The target was a nucleotidyltransferase domain-containing protein from Chloroflexota.

Target sequence: MSAKPFDTSVLDAALERERLALERERRQVVDRVLHLLDRWGPVYGIRSAYLFGSVARPGRFRQNSDVDLAVEQIDSQSFFRAWGHLSAELGRSLDLVELAHCPFAAKIRREGIEWTQST

Starting nanobody, numbered sequentially rather than by an antibody scheme: QVQLQESGGGLVQAGGSLRLSCAASRSTDSIYSVNWYRQPPGMQRELVATIDNEGSIYYADSVKGRFTISRDRARNTVYLQMNSLKPEDTGVYYCNAKIGDYSDFSLKSYWGQGTQVTVSS

Backbone model:
């Protein structure tokens, strides 16, 4: 009697639920960051920013993924306060970077999730 | 891949000084920043100081004026000079490097093992 392939249907369903839950969490994190920028971005002189990395890519986000945030402008004296404050409000590790210093800035501008201050 | 090794921690009296070192196993142009974090007893890890590849330097308000971050590119080492130490500076100090990963256009974190700093009153 030959060995049969196993039935993976229960495992497949569990993996799909996990995938959907991670995607929902990713969208919630994105929305939370955009809301925090609406409220606090102007306080720190952030007028435009991009989410990038796994948080910006469906299917790439994991449970303990960092949030990568690139700012076009920020008041230099506010950079560390913004980083600390936004990270604390998110309850997740945040990578705050100056977009002009980032080695793949053009890719971030093209493919990142953009936030801009309302006029 | 990079390995980071912290050193220079220890026990010191309030008002004293220590210099922490973070030695990287190799130089790489893809390092975006080197960051010092600390974890006080029973608390969450917090960011202390940052130096990026363009030389921009930032400090937490609680350490500004007392701590200085610097880089020796020839030794692949970043330093944290800590002066006027206070008991609330006690904790495990971690070095962190953010390194660009061009395969997925993200930053990856690499962490050292940590070095204990204890400031007695």
């Amino acid at each position: 009697m030959s060995a049969k392939p196993f039935d993976t249907s229960v495992l497949d369903a569990a993996l799909e639920r996990e995938r959907l839950a991670l995607e929902r969490e990713r969208r919630q994190v994105v929305d939370r960051v955009l809301h925090l920028l609406d409220r606090w971005g102007p306080v720190y002189g952030i007028r435009s920013a991009y989410l990038f990395g796994s948080v910006a890519r469906p299917g790439r986000f994991r449970q303990n993924s960092d949030v990568d945030l690139a700012v076009e402008q920020i008041d230099s004296q506010s950079f560390f306060r913004a980083w600390g404050h936004l990270s604390a409000e998110l309850g997740r590790s945040l990578d705050l970077v100056e977009l002009a210093h980032c080695p793949f800035a053009a890719k971030i501008r093209r493919e990142g999730i953009e936030w801009t201050q309302s006029t | 891949q990079v390995q980071l090794q912290e050193s220079g921690g220890g026990l010191v009296q309030a008002g004293g000084s220590l210099r922490l070192s973070c030695a990287a196993s190799r130089s790489t142009d893809s390092i975006y920043s080197v960051n010092w974090y600390r974890q006080p007893p029973g608390m969450q890890r917090e960011l202390v100081a940052t130096i990026d590849n363009e030389g921009s330097i930032y400090y937490a308000d609680s350490v500004k004026g007392r701590f200085t971050i610097s880089r020796d590119r020839a030794r692949n080492t970043v330093y944290l000079q800590m002066n006027s130490l206070k008991p609330e500076d006690t904790g495990v100090y971690y070095c962190n490097a953010k390194i660009g990963d061009y395969s997925d256009f993200s930053l990856k974190s690499y962490w050292g093992q940590g070095t204990q700093v204890t400031v007695s009153s």

All structures and binding outcomes here were computational predictions, and none was measured experimentally.

The first mutant combined Y58→T, Y102→L and S109→F in the nanobody, and it scored far below the starting design. The binder's Y58, in CDR2, had rested on target F79 and F80 and hydrogen-bonded to target E98. In CDR3, Y102 had lain against target P103 and F104, while S109 had hydrogen-bonded to target D66. The mutant could not be placed reliably, so the cause was uncertain, but it had given up aromatic surface and put a bulky ring where a hydroxyl met an acid.

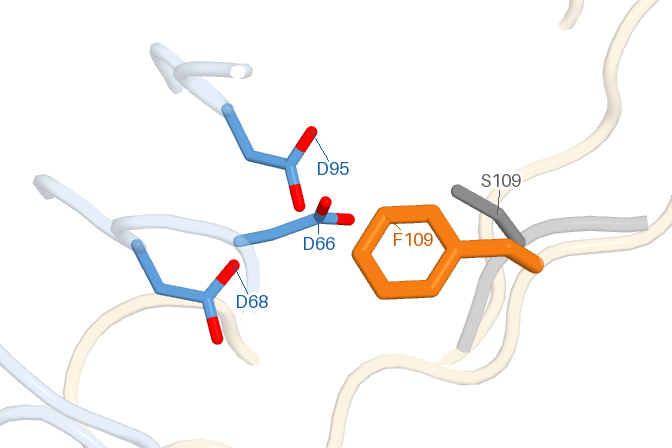
S109→F near target D66, D68 and D95, with the mutant laid onto the earlier pose, the old side chain gray, the new one orange and target residues blue. Dashes in these pictures mark polar contacts in a single prediction; the text counts only contacts that most of the models share.

Again from the starting design came N35→F, E54→D and F105→L, a combination strongly disfavored by the calculation. The binder's N35 in CDR1 had only grazed target W83, E54 in CDR2 had leaned on target H101, and F105 in CDR3 had packed against target F104 and K107. With no trustworthy pose, crowding at position 35 could not be distinguished from lost reach at 54 or the missing ring at 105.

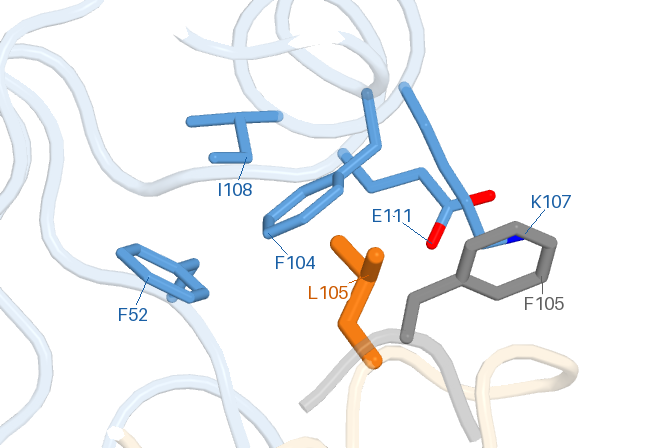
F105→L among target F52, F104, K107, I108 and E111.

The mutant carrying Y32→H, E54→V and S106→G ranked higher than the start. In CDR1, histidine kept tyrosine's contacts with target V97 and H101 but not C102. Valine still met target H101, without bringing a negative charge to the neighborhood of target E98. Around G106, the binder's CDR3 backbone formed new hydrogen bonds, from S103 to target R60, F105 to target G53 and L107 to target D68, although binder Y102 left target P103. Glycine may have let the loop settle closer, but no mutation was tested alone. All three were carried forward in the best design so far.

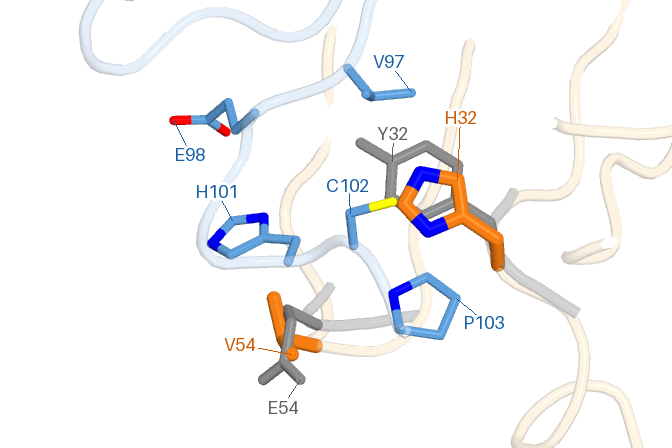
Y32→H and E54→V beside target V97, E98, H101, C102 and P103.

Adding Y58→Q, G106→L and S109→N gave a mutant that ranked far lower than the best design so far. The binder's Y58 had covered target S76, F79 and F80 and bonded to E98, G106 had sat near target F52, G53, D68 and F104, and S109 had bonded to target D66. No dependable pose emerged. Glutamine and asparagine could still offer hydrogen bonds in principle, but the aromatic ring was gone, and leucine may have been too large for glycine's place.

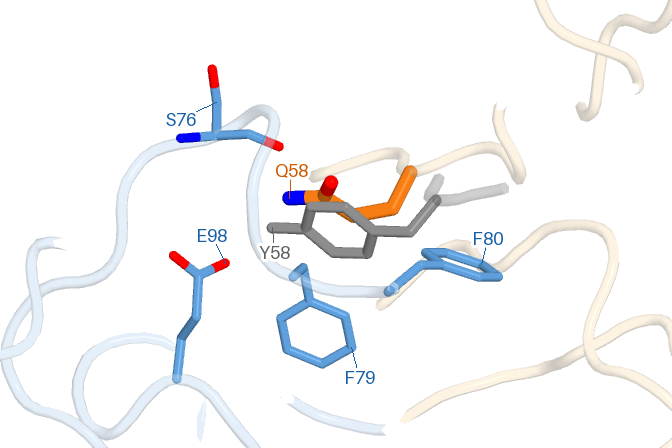
Y58→Q near target S76, F79, F80 and E98.

Next came D52→L, G100→F and D104→E, which the calculation strongly favored. The binder's D52 in CDR2 had hydrogen-bonded to target H101 but sat close to the like charge of target E98. Leucine removed that repulsion and packed on target F79 and F80. In CDR3, F100 spread across target V97, C102, P103 and F104, a largely nonpolar patch that glycine had scarcely reached. The longer E104 kept the salt bridge to target R60 and engaged target R57 through both charge and backbone.

The pose also shifted. Binder H32 gained target W83 and a hydrogen bond to the backbone of target L96, and binder S56 reached target F80. Meanwhile, the binder's framework L47 left target F80 and W83, and its Y58 left target F79. Better nonpolar and charge matching plausibly shared the credit, and this mutant became the best design so far.

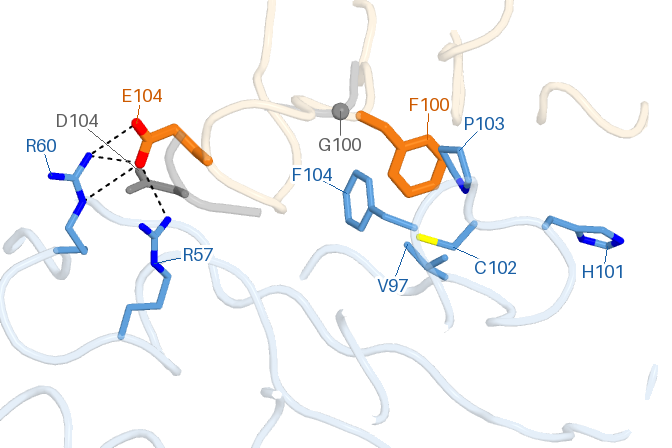
D104→E and G100→F with target R57, R60, V97, H101, C102, P103 and F104.

With I57→L, K98→A and Y102→N, the design scored below the best so far. Either side chain at binder position 57 only brushed target F80. Alanine in CDR3, however, could not replace lysine's salt bridges to target D66 and D95. Binder N102 kept target F104 but lost P103, and binder H32 came off target W83. Leaving the acidic patch without its positive partner was a likely cost.

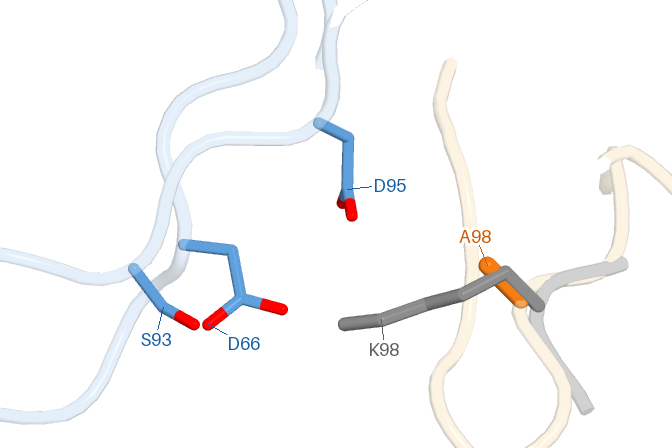
K98→A near target D66, S93 and D95.

The combination H32→M, F105→K and G106→A ranked far lower than the best design so far. No convincing pose was found, so only the old contacts offered clues. Methionine lacked the polar ring with which binder H32 had fitted by target W83, L96 and V97. Lysine put a positive charge where phenylalanine had packed on target F104 and the positive K107, and alanine may have crowded the neighboring stretch of loop.

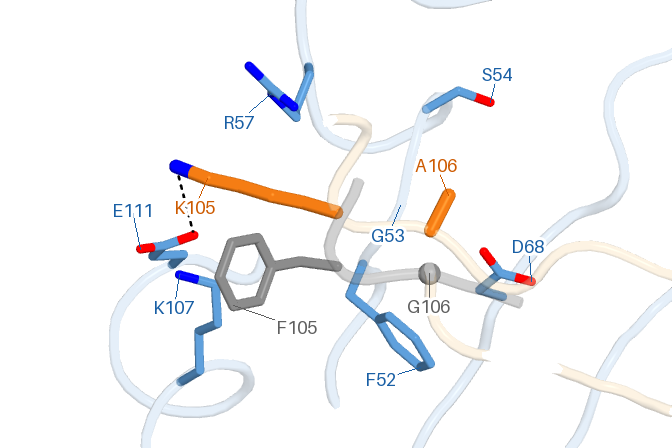
F105→K and G106→A near target F52, G53, S54, R57, D68, K107 and E111.

Another mutant brought together H32→Y, L52→I and I57→R and was heavily disfavored by the calculation. The binder's Y32 touched target V97 and H101 but lost W83 and the bond to the L96 backbone. Its I52 left target F79 and F80, and its R57 found no lasting partner. Binder L47 returned to target F80 and W83, as in the starting design. A larger ring at 32 or earlier branching at 52 may have been incompatible with the newer arrangement.

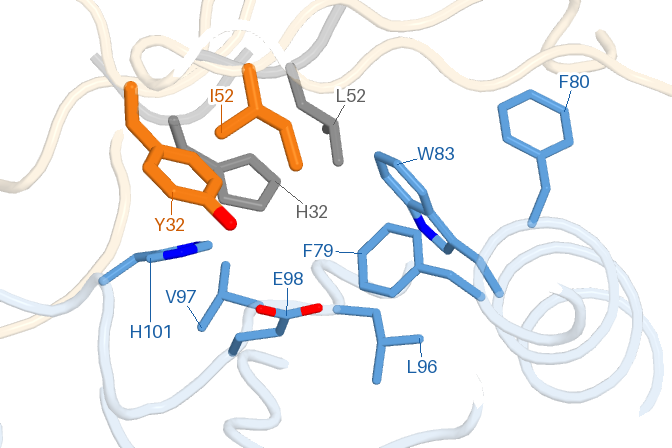
H32→Y and L52→I with target F79, F80, W83, L96, V97, E98 and H101.

Within CDR3, F100→V, D101→I and L107→M together scored far below the best design so far. Valine was probably too short to cover the target patch from V97 to F104 as phenylalanine had. The binder's D101 had made only slight contact with target F104, while its L107 had packed on target D68 and D95 and bonded to D68 through its backbone. The mutant's placement was too uncertain to show which change mattered.

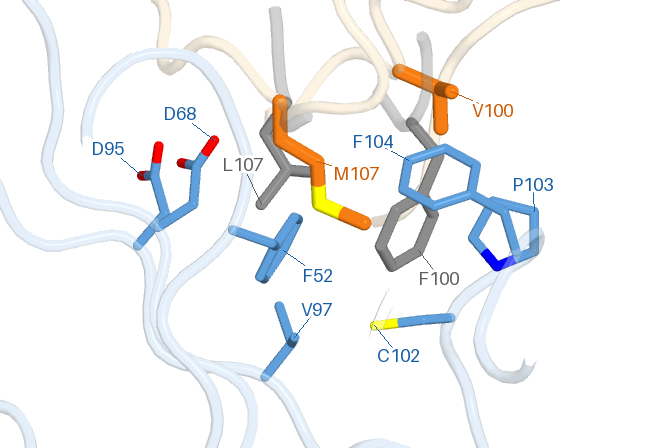
L107→M and F100→V among target F52, D68, D95, V97, C102, P103 and F104.

The mutant with I57→L, Y102→F and E104→Y ranked about level with the best design so far, which was retained. Binder position 57 stayed marginal. Binder F102 still packed on target F104, exchanging P103 for K107, which suggested that tyrosine's hydroxyl was dispensable. Binder Y104 lost the salt bridges to target R57 and R60 and only skimmed target S54 and R60. Those charge pairs therefore seemed less important than they looked, unless another mutation compensated.

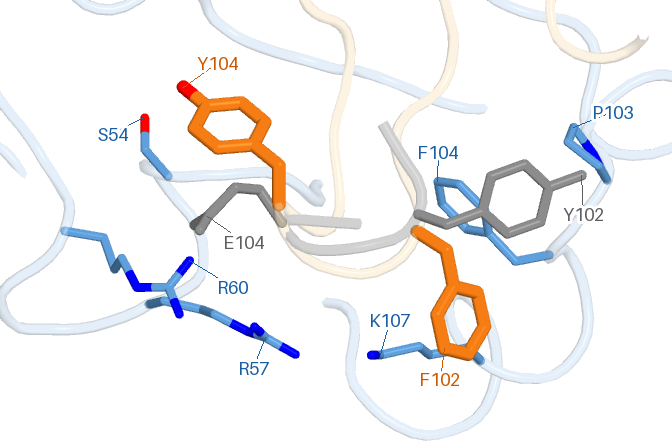
Y102→F and E104→Y near target S54, R57, R60, P103, F104 and K107.

For Y102→H, E104→D and L107→A, the score fell far below that of the best design so far. Binder H102 kept target P103 and F104, and D104 lost its salt bridge to target R57 but held R60. Binder A107 retained the backbone bond to target D68 without packing against it. Farther away, binder L52 and S56 left target F80 and binder L47 returned to it. Since losing the salt bridges had just been tolerated, the smaller side chains at 102 and 107 were likelier suspects.

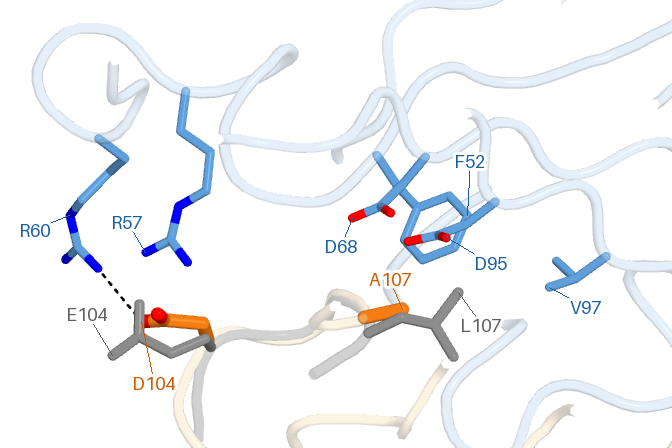
L107→A and E104→D with target F52, R57, R60, D68, D95 and V97.

The calculation disfavored the next set, F100→H, Y102→R and G106→S. Binder H100 reached the same target residues as phenylalanine, though with a more polar ring. Binder R102 hydrogen-bonded to the backbone of target P103 but lost target F104. With serine back at 106, the backbone bonds from binder F105 to target G53 and from binder L107 to target D68 disappeared. They had first appeared alongside glycine, supporting the inference that this position worked best without a side chain.

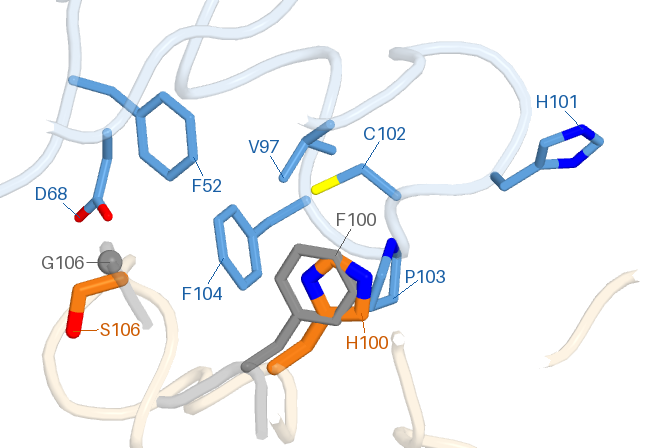
F100→H and G106→S near target F52, D68, V97, H101, C102, P103 and F104.

Introducing H32→D, S56→Y and F100→L left the mutant ranked far lower than the best design so far. Binder D32 lost target W83 and L96 and hardly reached V97. Binder L100 picked up target F52 but gave up V97 and P103, and binder F105 came off target F104. In CDR2, Y56 added packing on target S76 and a hydrogen bond to target E98, but these apparently could not offset the loss of the rings at 32 and 100.

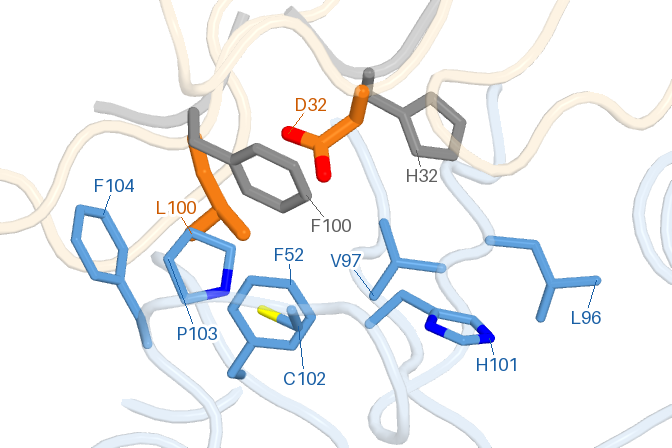
F100→L and H32→D among target F52, L96, V97, H101, C102, P103 and F104.

A mutant bearing H32→Y, Y102→F and K108→A also scored far below the best design so far. Binder F102 preserved tyrosine's contacts, and neither residue at 108 engaged the target consistently. Binder Y32 again lost target W83 and L96, while binder L52 left target F79 and F80 and binder L47 moved back in. Because Y102→F had been tolerated in another combination, the evidence pointed toward histidine at 32 as a support for the newer arrangement.

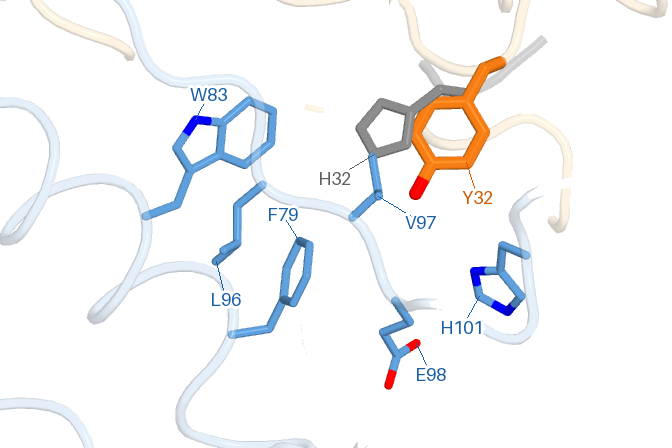
H32→Y beside target F79, W83, L96, V97, E98 and H101.

The mutations L52→A, F100→V and F105→Y were strongly disfavored by the calculation. Binder Y105 kept phenylalanine's contacts, but A52 no longer reached the target, and V100 held target P103 and F104 while losing V97 and C102. The pose shifted, binder H32 lost target W83 and L96, and binder L47 regained its old contacts. Shrinking the nonpolar side chains at 52 and 100 seemed the simplest explanation.

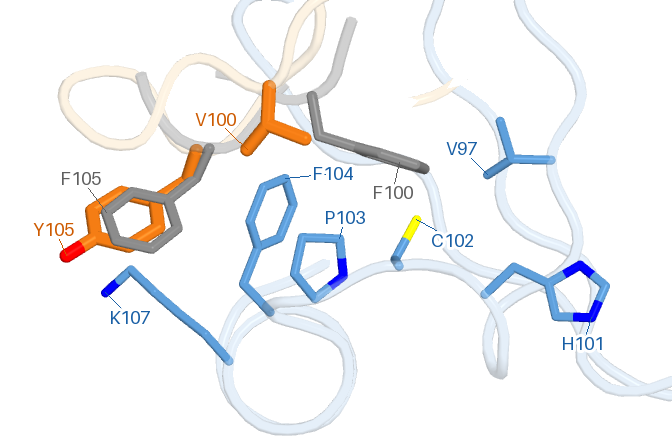
F105→Y and F100→V near target V97, H101, C102, P103, F104 and K107.

With V54→Y, Y58→R and Y102→G, the mutant ranked lower than the best design so far. Binder Y54 kept target H101 and added a hydrogen bond to target E98. Binder R58 still lay on target F80, although binder T50 lost its contact there. Glycine at 102 gave up the packing on target P103 and F104, which may have outweighed the new bond.

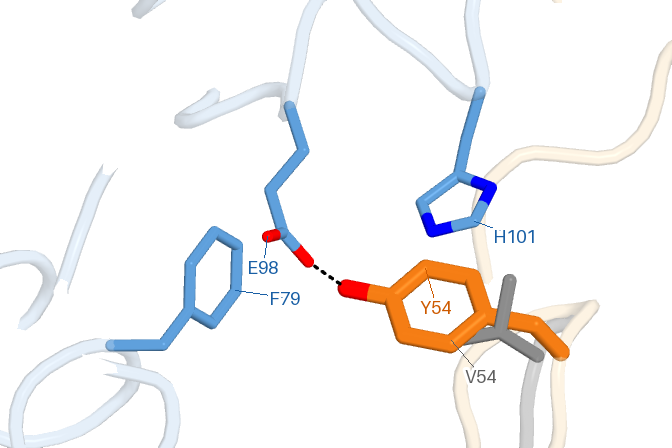
V54→Y beside target F79, E98 and H101.

The best design overall was the fifth mutant, carrying Y32→H, D52→L, E54→V, G100→F, D104→E and S106→G. It ranked far higher than the start and had a confidently modelled interface.

Final nanobody sequence: QVQLQESGGGLVQAGGSLRLSCAASRSTDSIHSVNWYRQPPGMQRELVATILNVGSIYYADSVKGRFTISRDRARNTVYLQMNSLKPEDTGVYYCNAKIFDYSEFGLKSYWGQGTQVTVSS

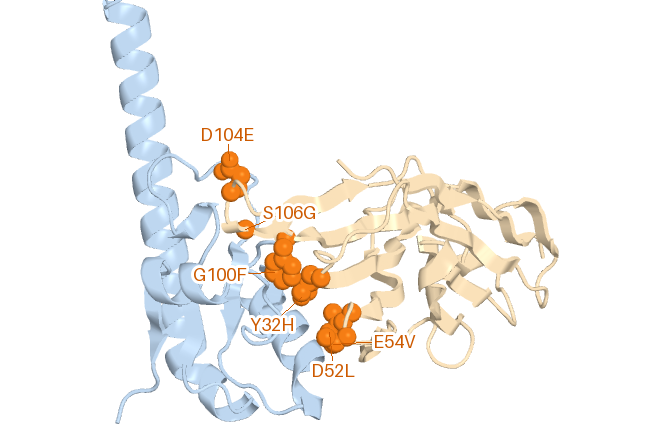
The final complex, with the target pale blue, the binder pale orange and side chains that differ from the start as orange spheres.

Although mutations were always judged in groups, the predictions favored a binder that covered two largely nonpolar areas of this target. Target F79 and F80 were best met by leucine at binder 52, supported by T50, S56 and Y58. The target's V97, C102, P103 and F104 suited phenylalanine at binder 100, with further aromatic rings at 102 and 105. Between these areas, histidine at binder 32 packed on target W83 and V97 and bonded to the L96 backbone.

The predictions also favored lysine at binder 98 opposite target D66 and D95, and glycine at 106 flanked by F105 and L107, whose backbones bonded to target G53 and D68. Glutamate at binder 104 complemented target R57 and R60 but appeared replaceable. The changes to avoid, by these calculations, were an acid near target E98, smaller side chains at binder 52, 100, 102 or 107, replacement of H32, and any added bulk at 106.